The binder covers a patch of β-strands and their adjoining loops, where aliphatic and aromatic side chains lie beside a few charged ones. This surface belongs to a DUF2147 domain-containing protein from Nitrobacteraceae, and the binder is a 70-residue minibinder.

Target sequence: MLIAGTTGALAQSKKPDDIVGIWESDNLKIDMFNAGPEYNARLLWGDKVVEADGKTFKLDAHNPDPSLRSRSLKGIVLIKGLTWKDGKYTGGTLYDGRSGQSYNCDAEVAEGELRLRGYVGVSLLGRTVVFRRASAASGSKS

Starting binder: EMSEEDEELYKSIKEGFKSGWIDKDDIYENIKDIMENKNPSKSFQDATLELLEKNGLYEEAKELRAIIAQ

The predicted pose of the binder on its target:
Amino acid sequence: MLIAGTTGALAQSKKPDDIVGIWESDNLKIDMFNAGPEYNARLLWGDKVVEADGKTFKLDAHNPDPSLRSRSLKGIVLIKGLTWKDGKYTGGTLYDGRSGQSYNCDAEVAEGELRLRGYVGVSLLGRTVVFRRASAASGSKS
Amino acid sequence: EMSEEDEELYKSIKEGFKSGWIDKDDIYENIKDIMENKNPSKSFQDATLELLEKNGLYEEAKELRAIIAQ
């Protein structure tokens, strides 16, 4: 006998490592990983951070630290310090390599989506990007 | 005469307009949510409407004035 409507997918599996893995939106692809006391993400791809060939990463030319300005944006850690508490990830920072600006960052994983909010000042003033897990066909590579 | 909370919100909005991450449409939606859900002071409302206009969001400011007047 099949119990209809009993999936539990939404509420059952909110665990700290639920954020781990490769996530993609229309404009960004990131690798979320456990960095010990916190969760971080490295940049895998972005439409505004590659050259016209769609593959060559731009330099980190606007970084506040002059010694970092000649490095490639490829694989930089753009999200740092997300800390799990009660089903949410808070206290992070988001670095935008296009501008050299950093933002406060919070995240939530639910319903197969990662909702990542970058904001200035209070969290009410921000932008949320919705990611889904990278499909095996689209290049989830180890 | 803005409260400390209203001043913090206003400063965040100003900083948002300087941001490359948060576009003007997101800022306006955030402002609408604040006006509808936080009941901010008249001083905050007036300052924020002026800031919208300074940033070229004239139709948005007009819409928001109508919302506030209700």
């Amino acid at each position: 006998m099949l119990i209809a409507g009993t999936t539990g997918a939404l509420a059952q599996s909110k665990k700290p490592d639920d954020i781990v893995g490769i996530w993609e939106s229309d404009n960004l692809k990131i690798d979320m990983f456990n960095a010990g006391p916190e969760y971080n993400a490295r940049l895998l791809w972005g439409d505004k951070v590659v050259e016209a060939d769609g593959k060559t990463f731009k330099l980190d030319a606007h970084n506040p630290d002059p010694s970092l300005r000649s490095r490639s944006l490829k694989g930089i850690v753009l999200i740092k310090g997300l800390t799990w508490k009660d089903g949410k990830y808070t206290g992070g920072t988001l670095y935008d390599g296009r501008s050299g600006q950093s933002y406060n960052c919070d995240a939530e994983v639910a319903e197969g989506e990662l909702r990542l909010r970058g904001y200035v000042g209070v969290s009410l003033l921000g932008r949320t990007v919705v990611f889904r897990r990278a499909s095996a066909a689209s290049g989830s590579k180890s | 005469e803005m409260s400390e909370e209203d001043e913090e919100l206003y400063k965040s909005i100003k900083e948002g307009f300087k941001s490359g991450w948060i576009d003007k449409d997101d800022i306006y939606e955030n402002i609408k949510d604040i006006m509808e859900n936080k009941n901010p002071s008249k001083s905050f409302q007036d300052a924020t409407l002026e800031l919208l206009e300074k940033n070229g969001l004239y139709e948005e400011a007009k819409e928001l004035r109508a919302i506030i007047a209700q």

On the target, the strands contribute Leu94, Tyr103, Gly118, Gly126 and Arg127, while a loop running from Val120 to Leu125 presents greasy side chains. The binder meets them with two helices and the loop that joins them. Each variant is built on the running best, initially the starting binder, and compared with it. All structures and binding effects here are computed, and only experiments could confirm them.

The first variant makes G20P in the binder's loop, where Gly20 hydrogen-bonds through its backbone to the target's Gln101 and Tyr103. The substitution is predicted to be damaging, and the binder has no reliable placement. Proline lacks an amide hydrogen and restricts the backbone, which may disturb the loop in this setting.

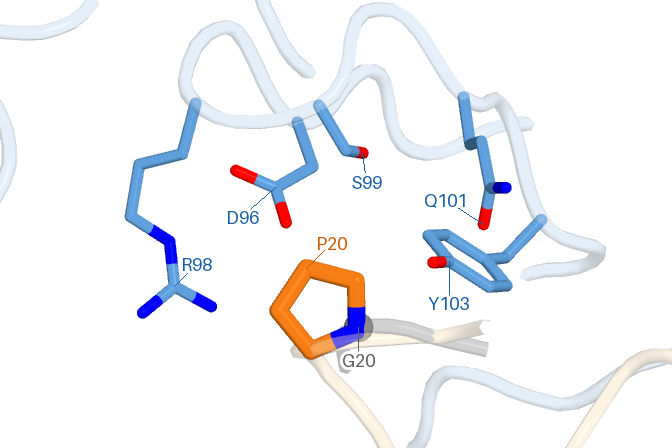
G20P near target Arg98, Ser99, Gln101 and Tyr103, with the old side chain gray, the new one orange and target residues blue. The close-ups each come from a single predicted structure, whose polar contacts are dashed; some don't hold up in repeat predictions, and the text doesn't count them.

Next, S12D and W21Y come together. Ser12, in the binder's first helix, hydrogen-bonds to the backbone of target Val122 and touches Leu125. Trp21, in the binder's loop, lies against Leu94, Tyr103, Gly118, Arg127 and Val129. The pair is far less likely to bind, by the model, and yields no dependable complex. Either the added charge or the smaller ring could be responsible.

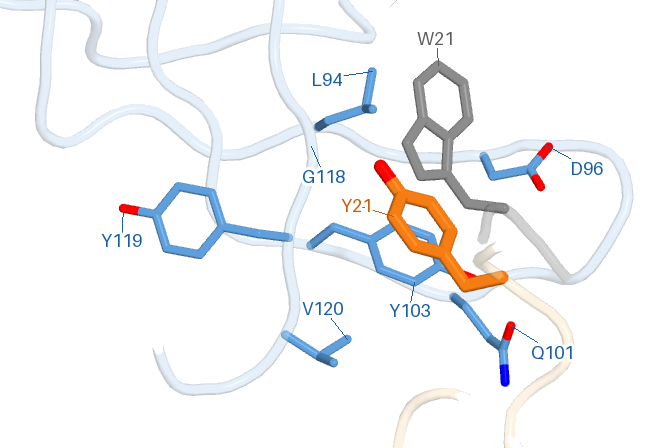
W21Y, overlaid on the earlier design's pose, with target Leu94, Tyr103 and Gly118.

W21Y alone tests the same tryptophan, whose backbone also hydrogen-bonds to target Tyr103 and Arg127. The prediction is severely damaging, again without a settled binding mode. This substitution is therefore enough to cause a large loss. Tyrosine is aromatic too, but its single ring probably cannot cover the surface that the indole spans.

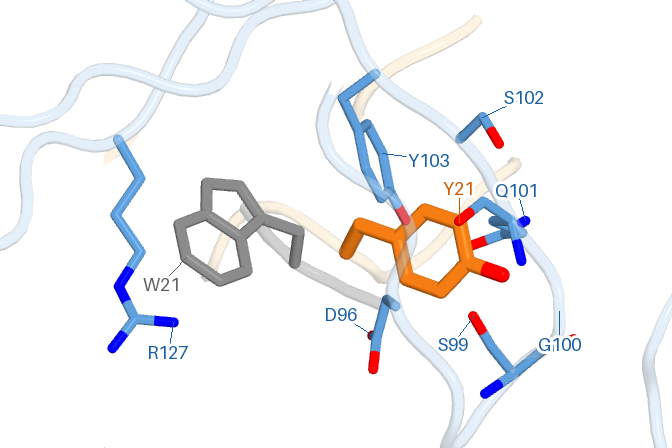
W21Y, superimposed on the earlier pose, beside target Asp96, Tyr103 and Arg127.

S12A removes the hydroxyl from the binder serine that bonds to the target's Val122 backbone. By the model, this variant is less likely to bind, and its position on the target is uncertain. Alanine suits a helix, so the missing polar group is a plausible cause in this background.

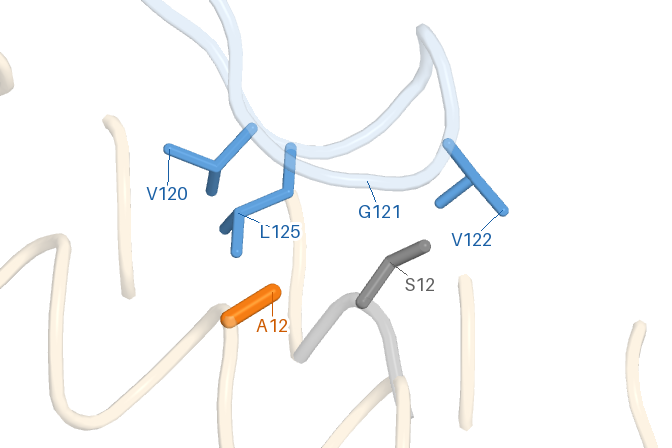
S12A with target Val120, Gly121, Val122 and Leu125.

Further along the first helix, E15W replaces a glutamate that rests on target Val120. It is predicted to be highly damaging, and no convincing arrangement emerges. A greasy neighbor does not guarantee room for a large ring: glutamate's flexible carbon chain can lie against valine, whereas a rigid indole may crowd it.

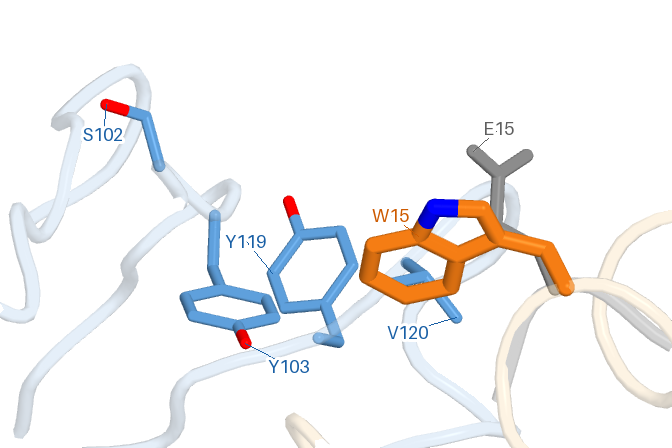
E15W, laid onto the earlier pose, near target Tyr103, Tyr119 and Val120.

S12G strips away the whole side chain that meets the target's Val122 and Leu125. The model makes this variant much less likely to bind and cannot place it with confidence. The loss exceeds that for alanine, perhaps because glycine also gives up the β-carbon and loosens the helix.

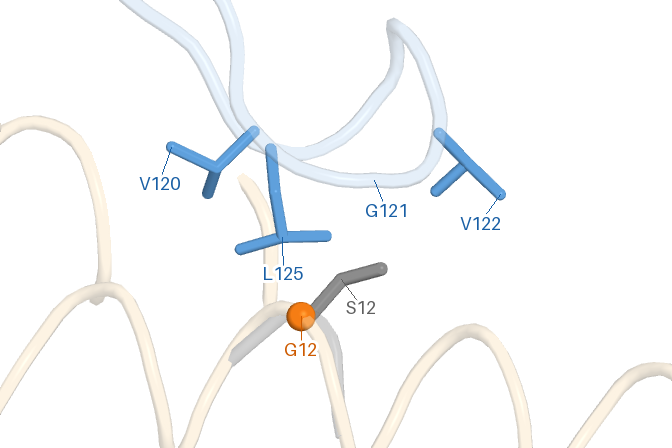
S12G, overlaid on the earlier pose, facing target Val120, Val122 and Leu125.

G16A and G20P then replace two binder glycines at once. Gly16, in the first helix, only grazes target Val120, while Gly20 makes its backbone bonds to Gln101 and Tyr103. Together they are predicted to be advantageous, and both enter the running best. Ala16 lightly touches Val120 and Leu125, and Pro20 trades the hydrogen bonds for contact with Ser99. Since proline alone was unfavorable, alanine appears to make the difference, possibly by steadying the helix. Whether proline helps in its company is unresolved.

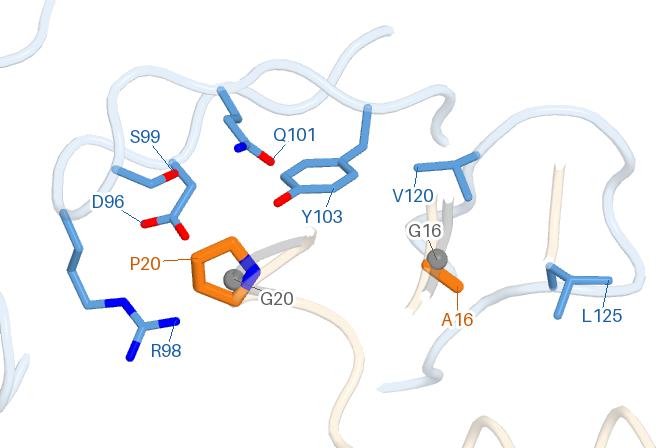
G16A and G20P with target Ser99, Tyr103, Val120 and Leu125.

W21Y is tried on this new background, where Trp21 keeps its packing partners, also reaches target Leu28, and hydrogen-bonds to the backbones of Gly118 and Arg127. The modelled effect is very damaging, leaving no trustworthy fit. The preference for tryptophan survives the nearby changes, suggesting that the indole anchors the binder on the strands.

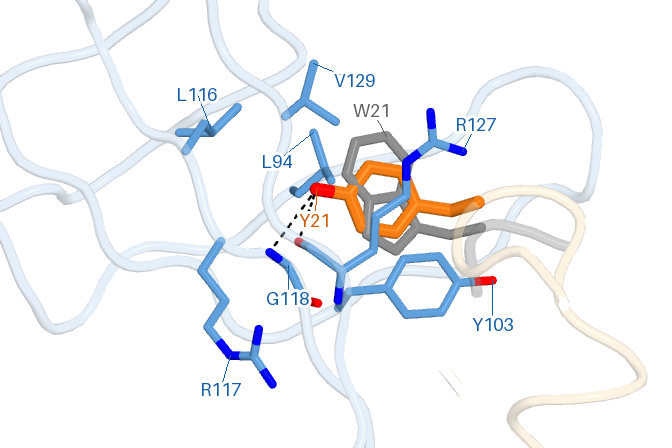
W21Y among target Leu94, Tyr103, Gly118, Arg127 and Val129.

The following variant combines K18A, P20F and I22Q. The binder's Lys18 brushes target Gln101, Pro20 sits on Ser99, and Ile22 lies against Val120, Gly126 and Arg127. Binding becomes far less likely, by the model, with no clear docked position. Glutamine puts a polar amide where a hydrophobic side chain packed, and phenylalanine adds bulk to the loop, but the three effects cannot be separated.

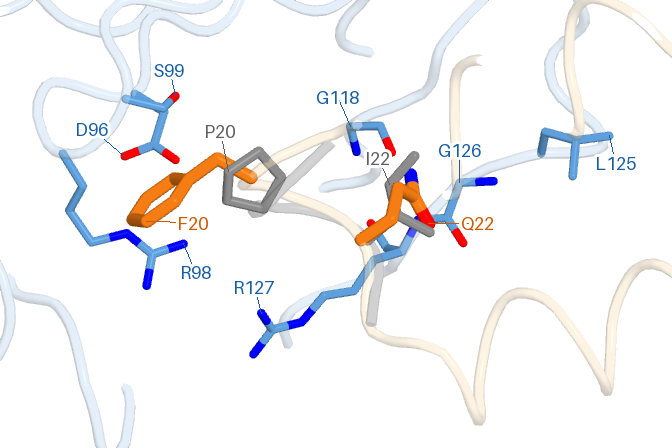
P20F and I22Q, set on the earlier pose, with target Ser99, Gly126 and Arg127.

S12D is now paired with D33Y. Binder Ser12 still bonds to the target's Val122 backbone, and Asp33, in the second helix, just reaches Leu124. This combination is predicted to be damaging. Tyr33 packs against Leu124, but Asp12 only skims the target loop. Elsewhere, binder Asp26 leaves Arg127 and Asn30 loses its bond to Gly126. A carboxylate may sit poorly against this greasy loop, though neither substitution is isolated here.

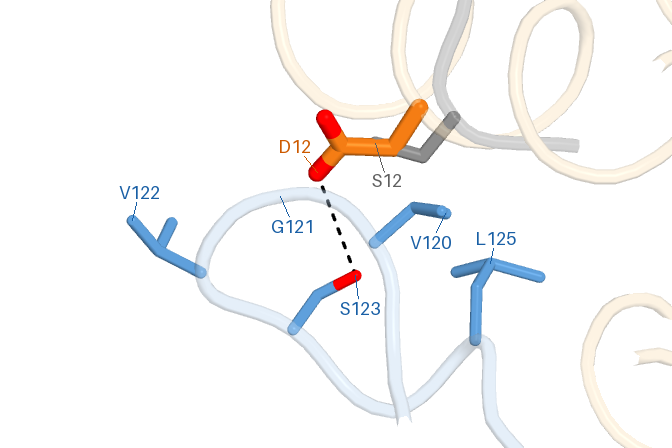
S12D beside target Val120, Gly121, Val122 and Leu125.

S19R, D26P and I34Q span the binder's loop and second helix. Ser19 contacts target Tyr103, Asp26 contacts Arg127, and Ile34 lies at the fringe of Leu124 and Leu125. The predicted damage is large, and the complex is poorly defined. Arginine may crowd the tyrosine, proline may distort the helix, and glutamine reduces hydrophobicity; any of these could contribute.

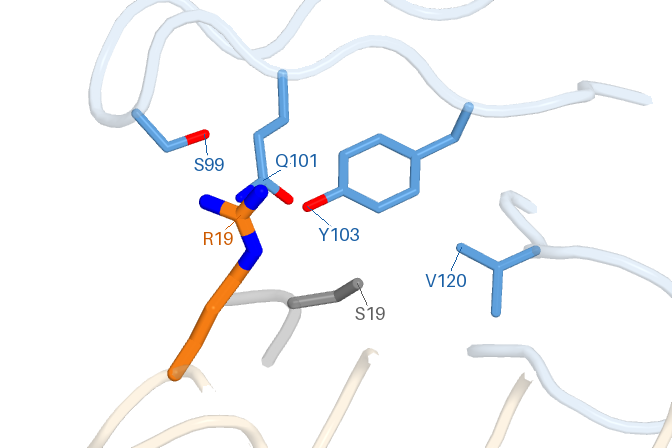
S19R, superimposed on the earlier pose, near target Gln101, Tyr103 and Val120.

Another variant brings together S12N, I27V and N30A. Binder Ser12 has its bond to target Val122, Ile27 makes no consistent contact, and Asn30 touches Leu124 and Leu125 while bonding to the Gly126 backbone. It is more likely to bind, by the model, and all three substitutions are carried forward. Asn12 lightly meets Val120, Gly121 and Leu125, Val27 brushes Leu125, and Ala30 stays on both leucines. Both hydrogen bonds disappear, as does Asp26's contact with Arg127, so none is indispensable. Alanine may suit the leucines and the helix better, but the credit belongs to the set.

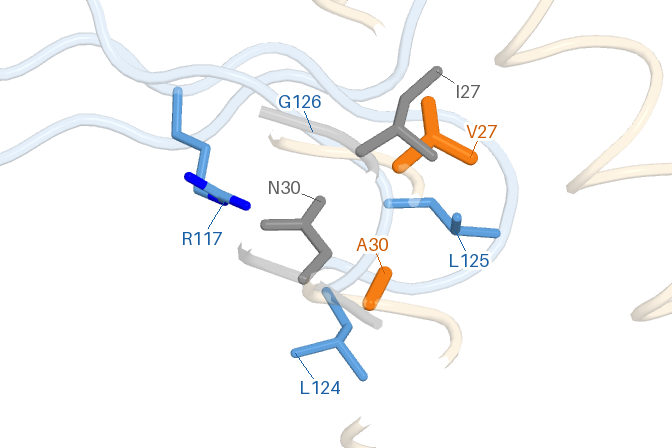
I27V and N30A with target Leu124, Leu125 and Gly126.

S19V changes the binder serine that, in the running best, both touches and hydrogen-bonds to target Tyr103. The substitution is predicted to be advantageous and is kept. Val19 packs on the tyrosine without that bond. Binder Ala16 settles on Val120, and Trp21 gains a hydrogen bond to Asp96 while losing its Gly118 bond and Val129 contact; Pro20 leaves Ser99. A compact nonpolar group seems to suit the aromatic ring, although the surrounding shifts may also matter.

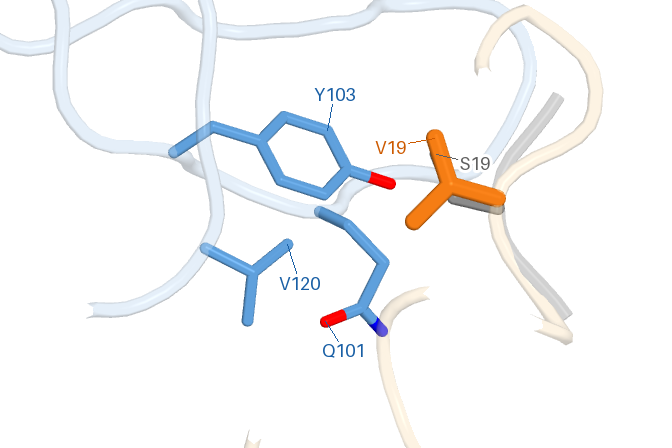
S19V next to target Gln101, Tyr103 and Val120.

In the first helix, L9G and N12R replace residues that pack against the target's Val122 and Val120, respectively. The model finds the pair much less likely to bind and gives no secure orientation. Glycine removes a hydrophobic contact and may fray the helix, while arginine brings a long, charged side chain to a nonpolar loop. Their shares of the loss are unknown.

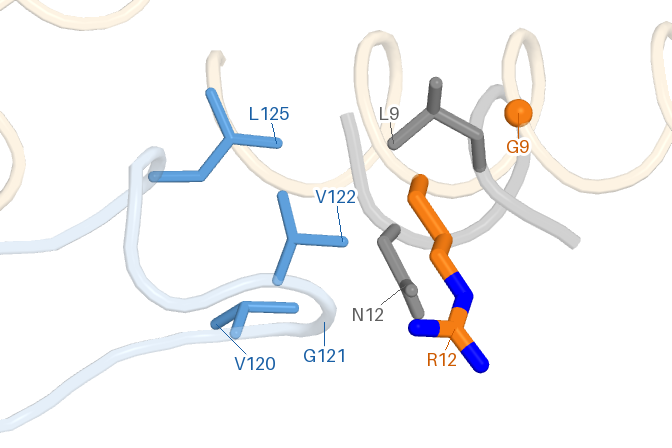
L9G and N12R with target Val120, Gly121, Val122 and Leu125.

L9F puts an aromatic ring in place of the binder leucine that rests on target Val122. The prediction is damaging. Phe9 makes only glancing contact with that valine. Although binder Val27 gains packing on Leu125, Ile13 loses it, Ala16 leaves Val120, and Trp21 loses its Asp96 bond. The flat ring probably fits less well than leucine's branched tip and shifts the helix.

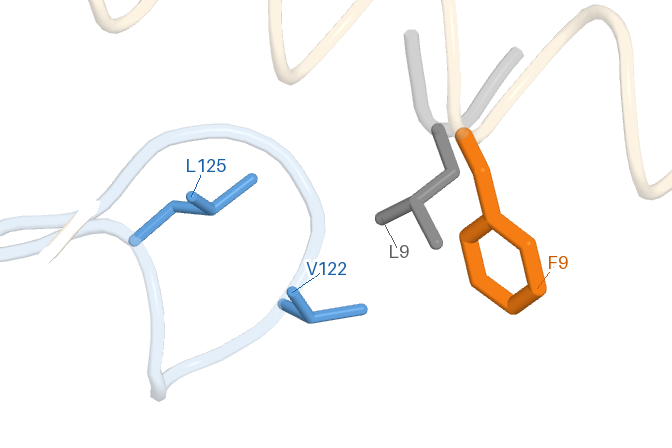
L9F facing target Val122 and Leu125.

D33Y is next made by itself, replacing the binder aspartate at the edge of target Leu124. This variant is more likely to bind, by the model, and becomes the running best. Tyr33 lies against Leu124, while binder Ala16 loses its packing on Val120. The ring presumably covers the leucine better than a short carboxylate can. This points to Asp12 as the liability in the earlier pairing, although the backgrounds differ.

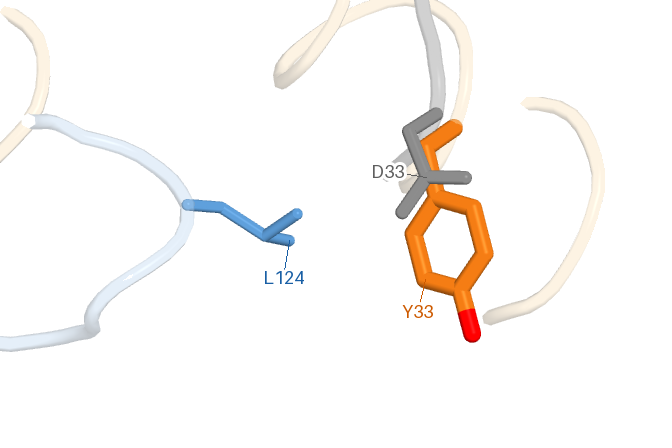
D33Y beside target Leu124.

V19R exchanges the binder valine on target Tyr103 for a long, cationic side chain. It is predicted to be strongly damaging, with no credible placement of the binder. Arginine can stack on aromatic rings, but this site apparently favors something compact. The result also makes Arg19 a plausible contributor to the loss when it accompanied D26P and I34Q.

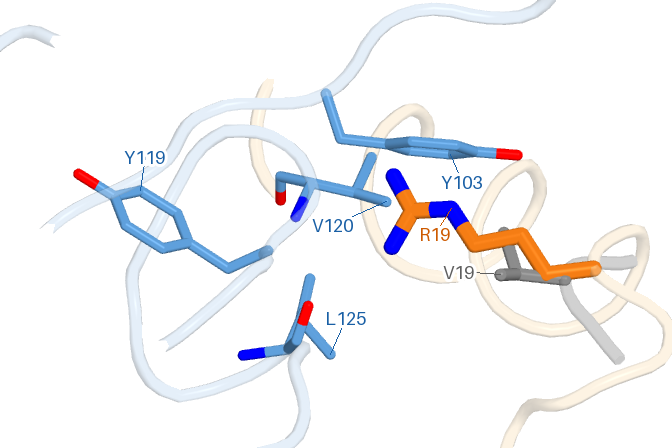
V19R, overlaid on the earlier pose, with target Tyr103, Tyr119 and Val120.

A16G restores the binder's original glycine, removing a methyl group that sits on target Leu125. By the model, binding is far less likely. Gly16 has no lasting contact, and binder Asn12 and Glu15 both come off Val120. New contacts from Val19 to Val120, Pro20 to Ser99 and the Trp21 backbone to Tyr103 do not compensate. The methyl probably both fills a small space and keeps the first helix in shape.

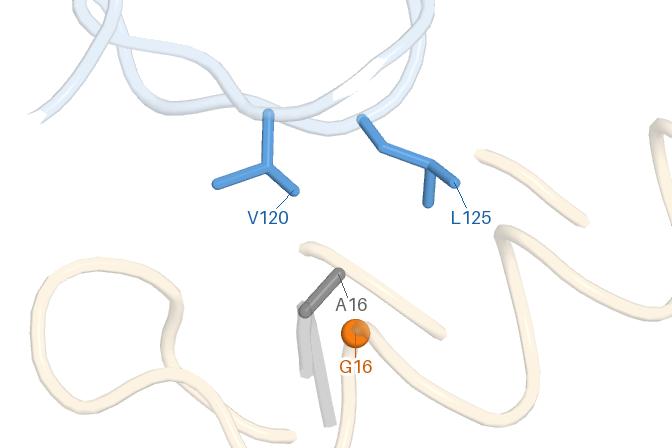
A16G with target Val120 and Leu125.

The overall best is the variant obtained with D33Y alone, which carries S12N, G16A, S19V, G20P, I27V, N30A and D33Y relative to the start. It is far more likely to bind than the starting binder, by the model, and its interface is predicted with confidence.

Final binder: EMSEEDEELYKNIKEAFKVPWIDKDDVYEAIKYIMENKNPSKSFQDATLELLEKNGLYEEAKELRAIIAQ

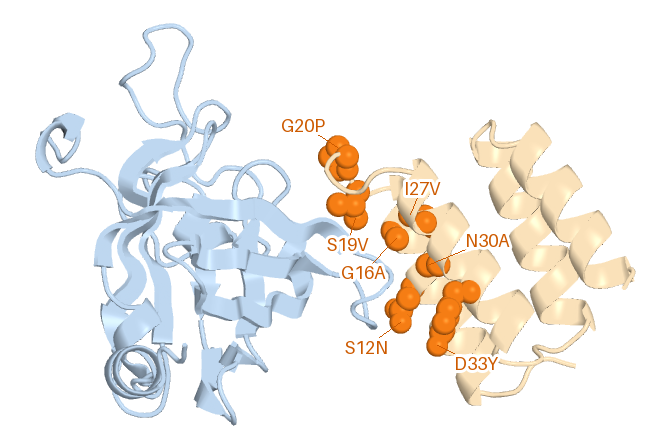
The whole final complex, with the target pale blue, the binder pale orange and side chains that differ from the start as orange spheres.

The predictions favor a binder that anchors on this target's strands and covers its greasy loop with closely fitting side chains. The anchor is binder Trp21, against target Leu94, Tyr103, Gly118 and Arg127, and tyrosine does not replace it. Beside it, position 19 favors a compact hydrophobe such as valine on Tyr103, while Ile22 lies over Gly126.

In the binder's first helix, the predictions favor alanine at 16, which joins Ile13 on target Leu125, and leucine over phenylalanine at 9. Asn12 and Glu15 rest on Val120, and the best designs have a modest, uncharged polar residue at 12. In the second helix, tyrosine at 33 is favored on Leu124, and Ala30 fits against both target leucines, though its own contribution is not isolated.

The predictions argue against glycine at binder positions 12 and 16, tryptophan at 15, arginine at 19, and proline at 20 without alanine at 16. Charge at 12 is also suspect, though it appears only in combinations. Several starting hydrogen bonds prove dispensable in the model, so well-sized nonpolar contacts and stable helices appear to be the priority.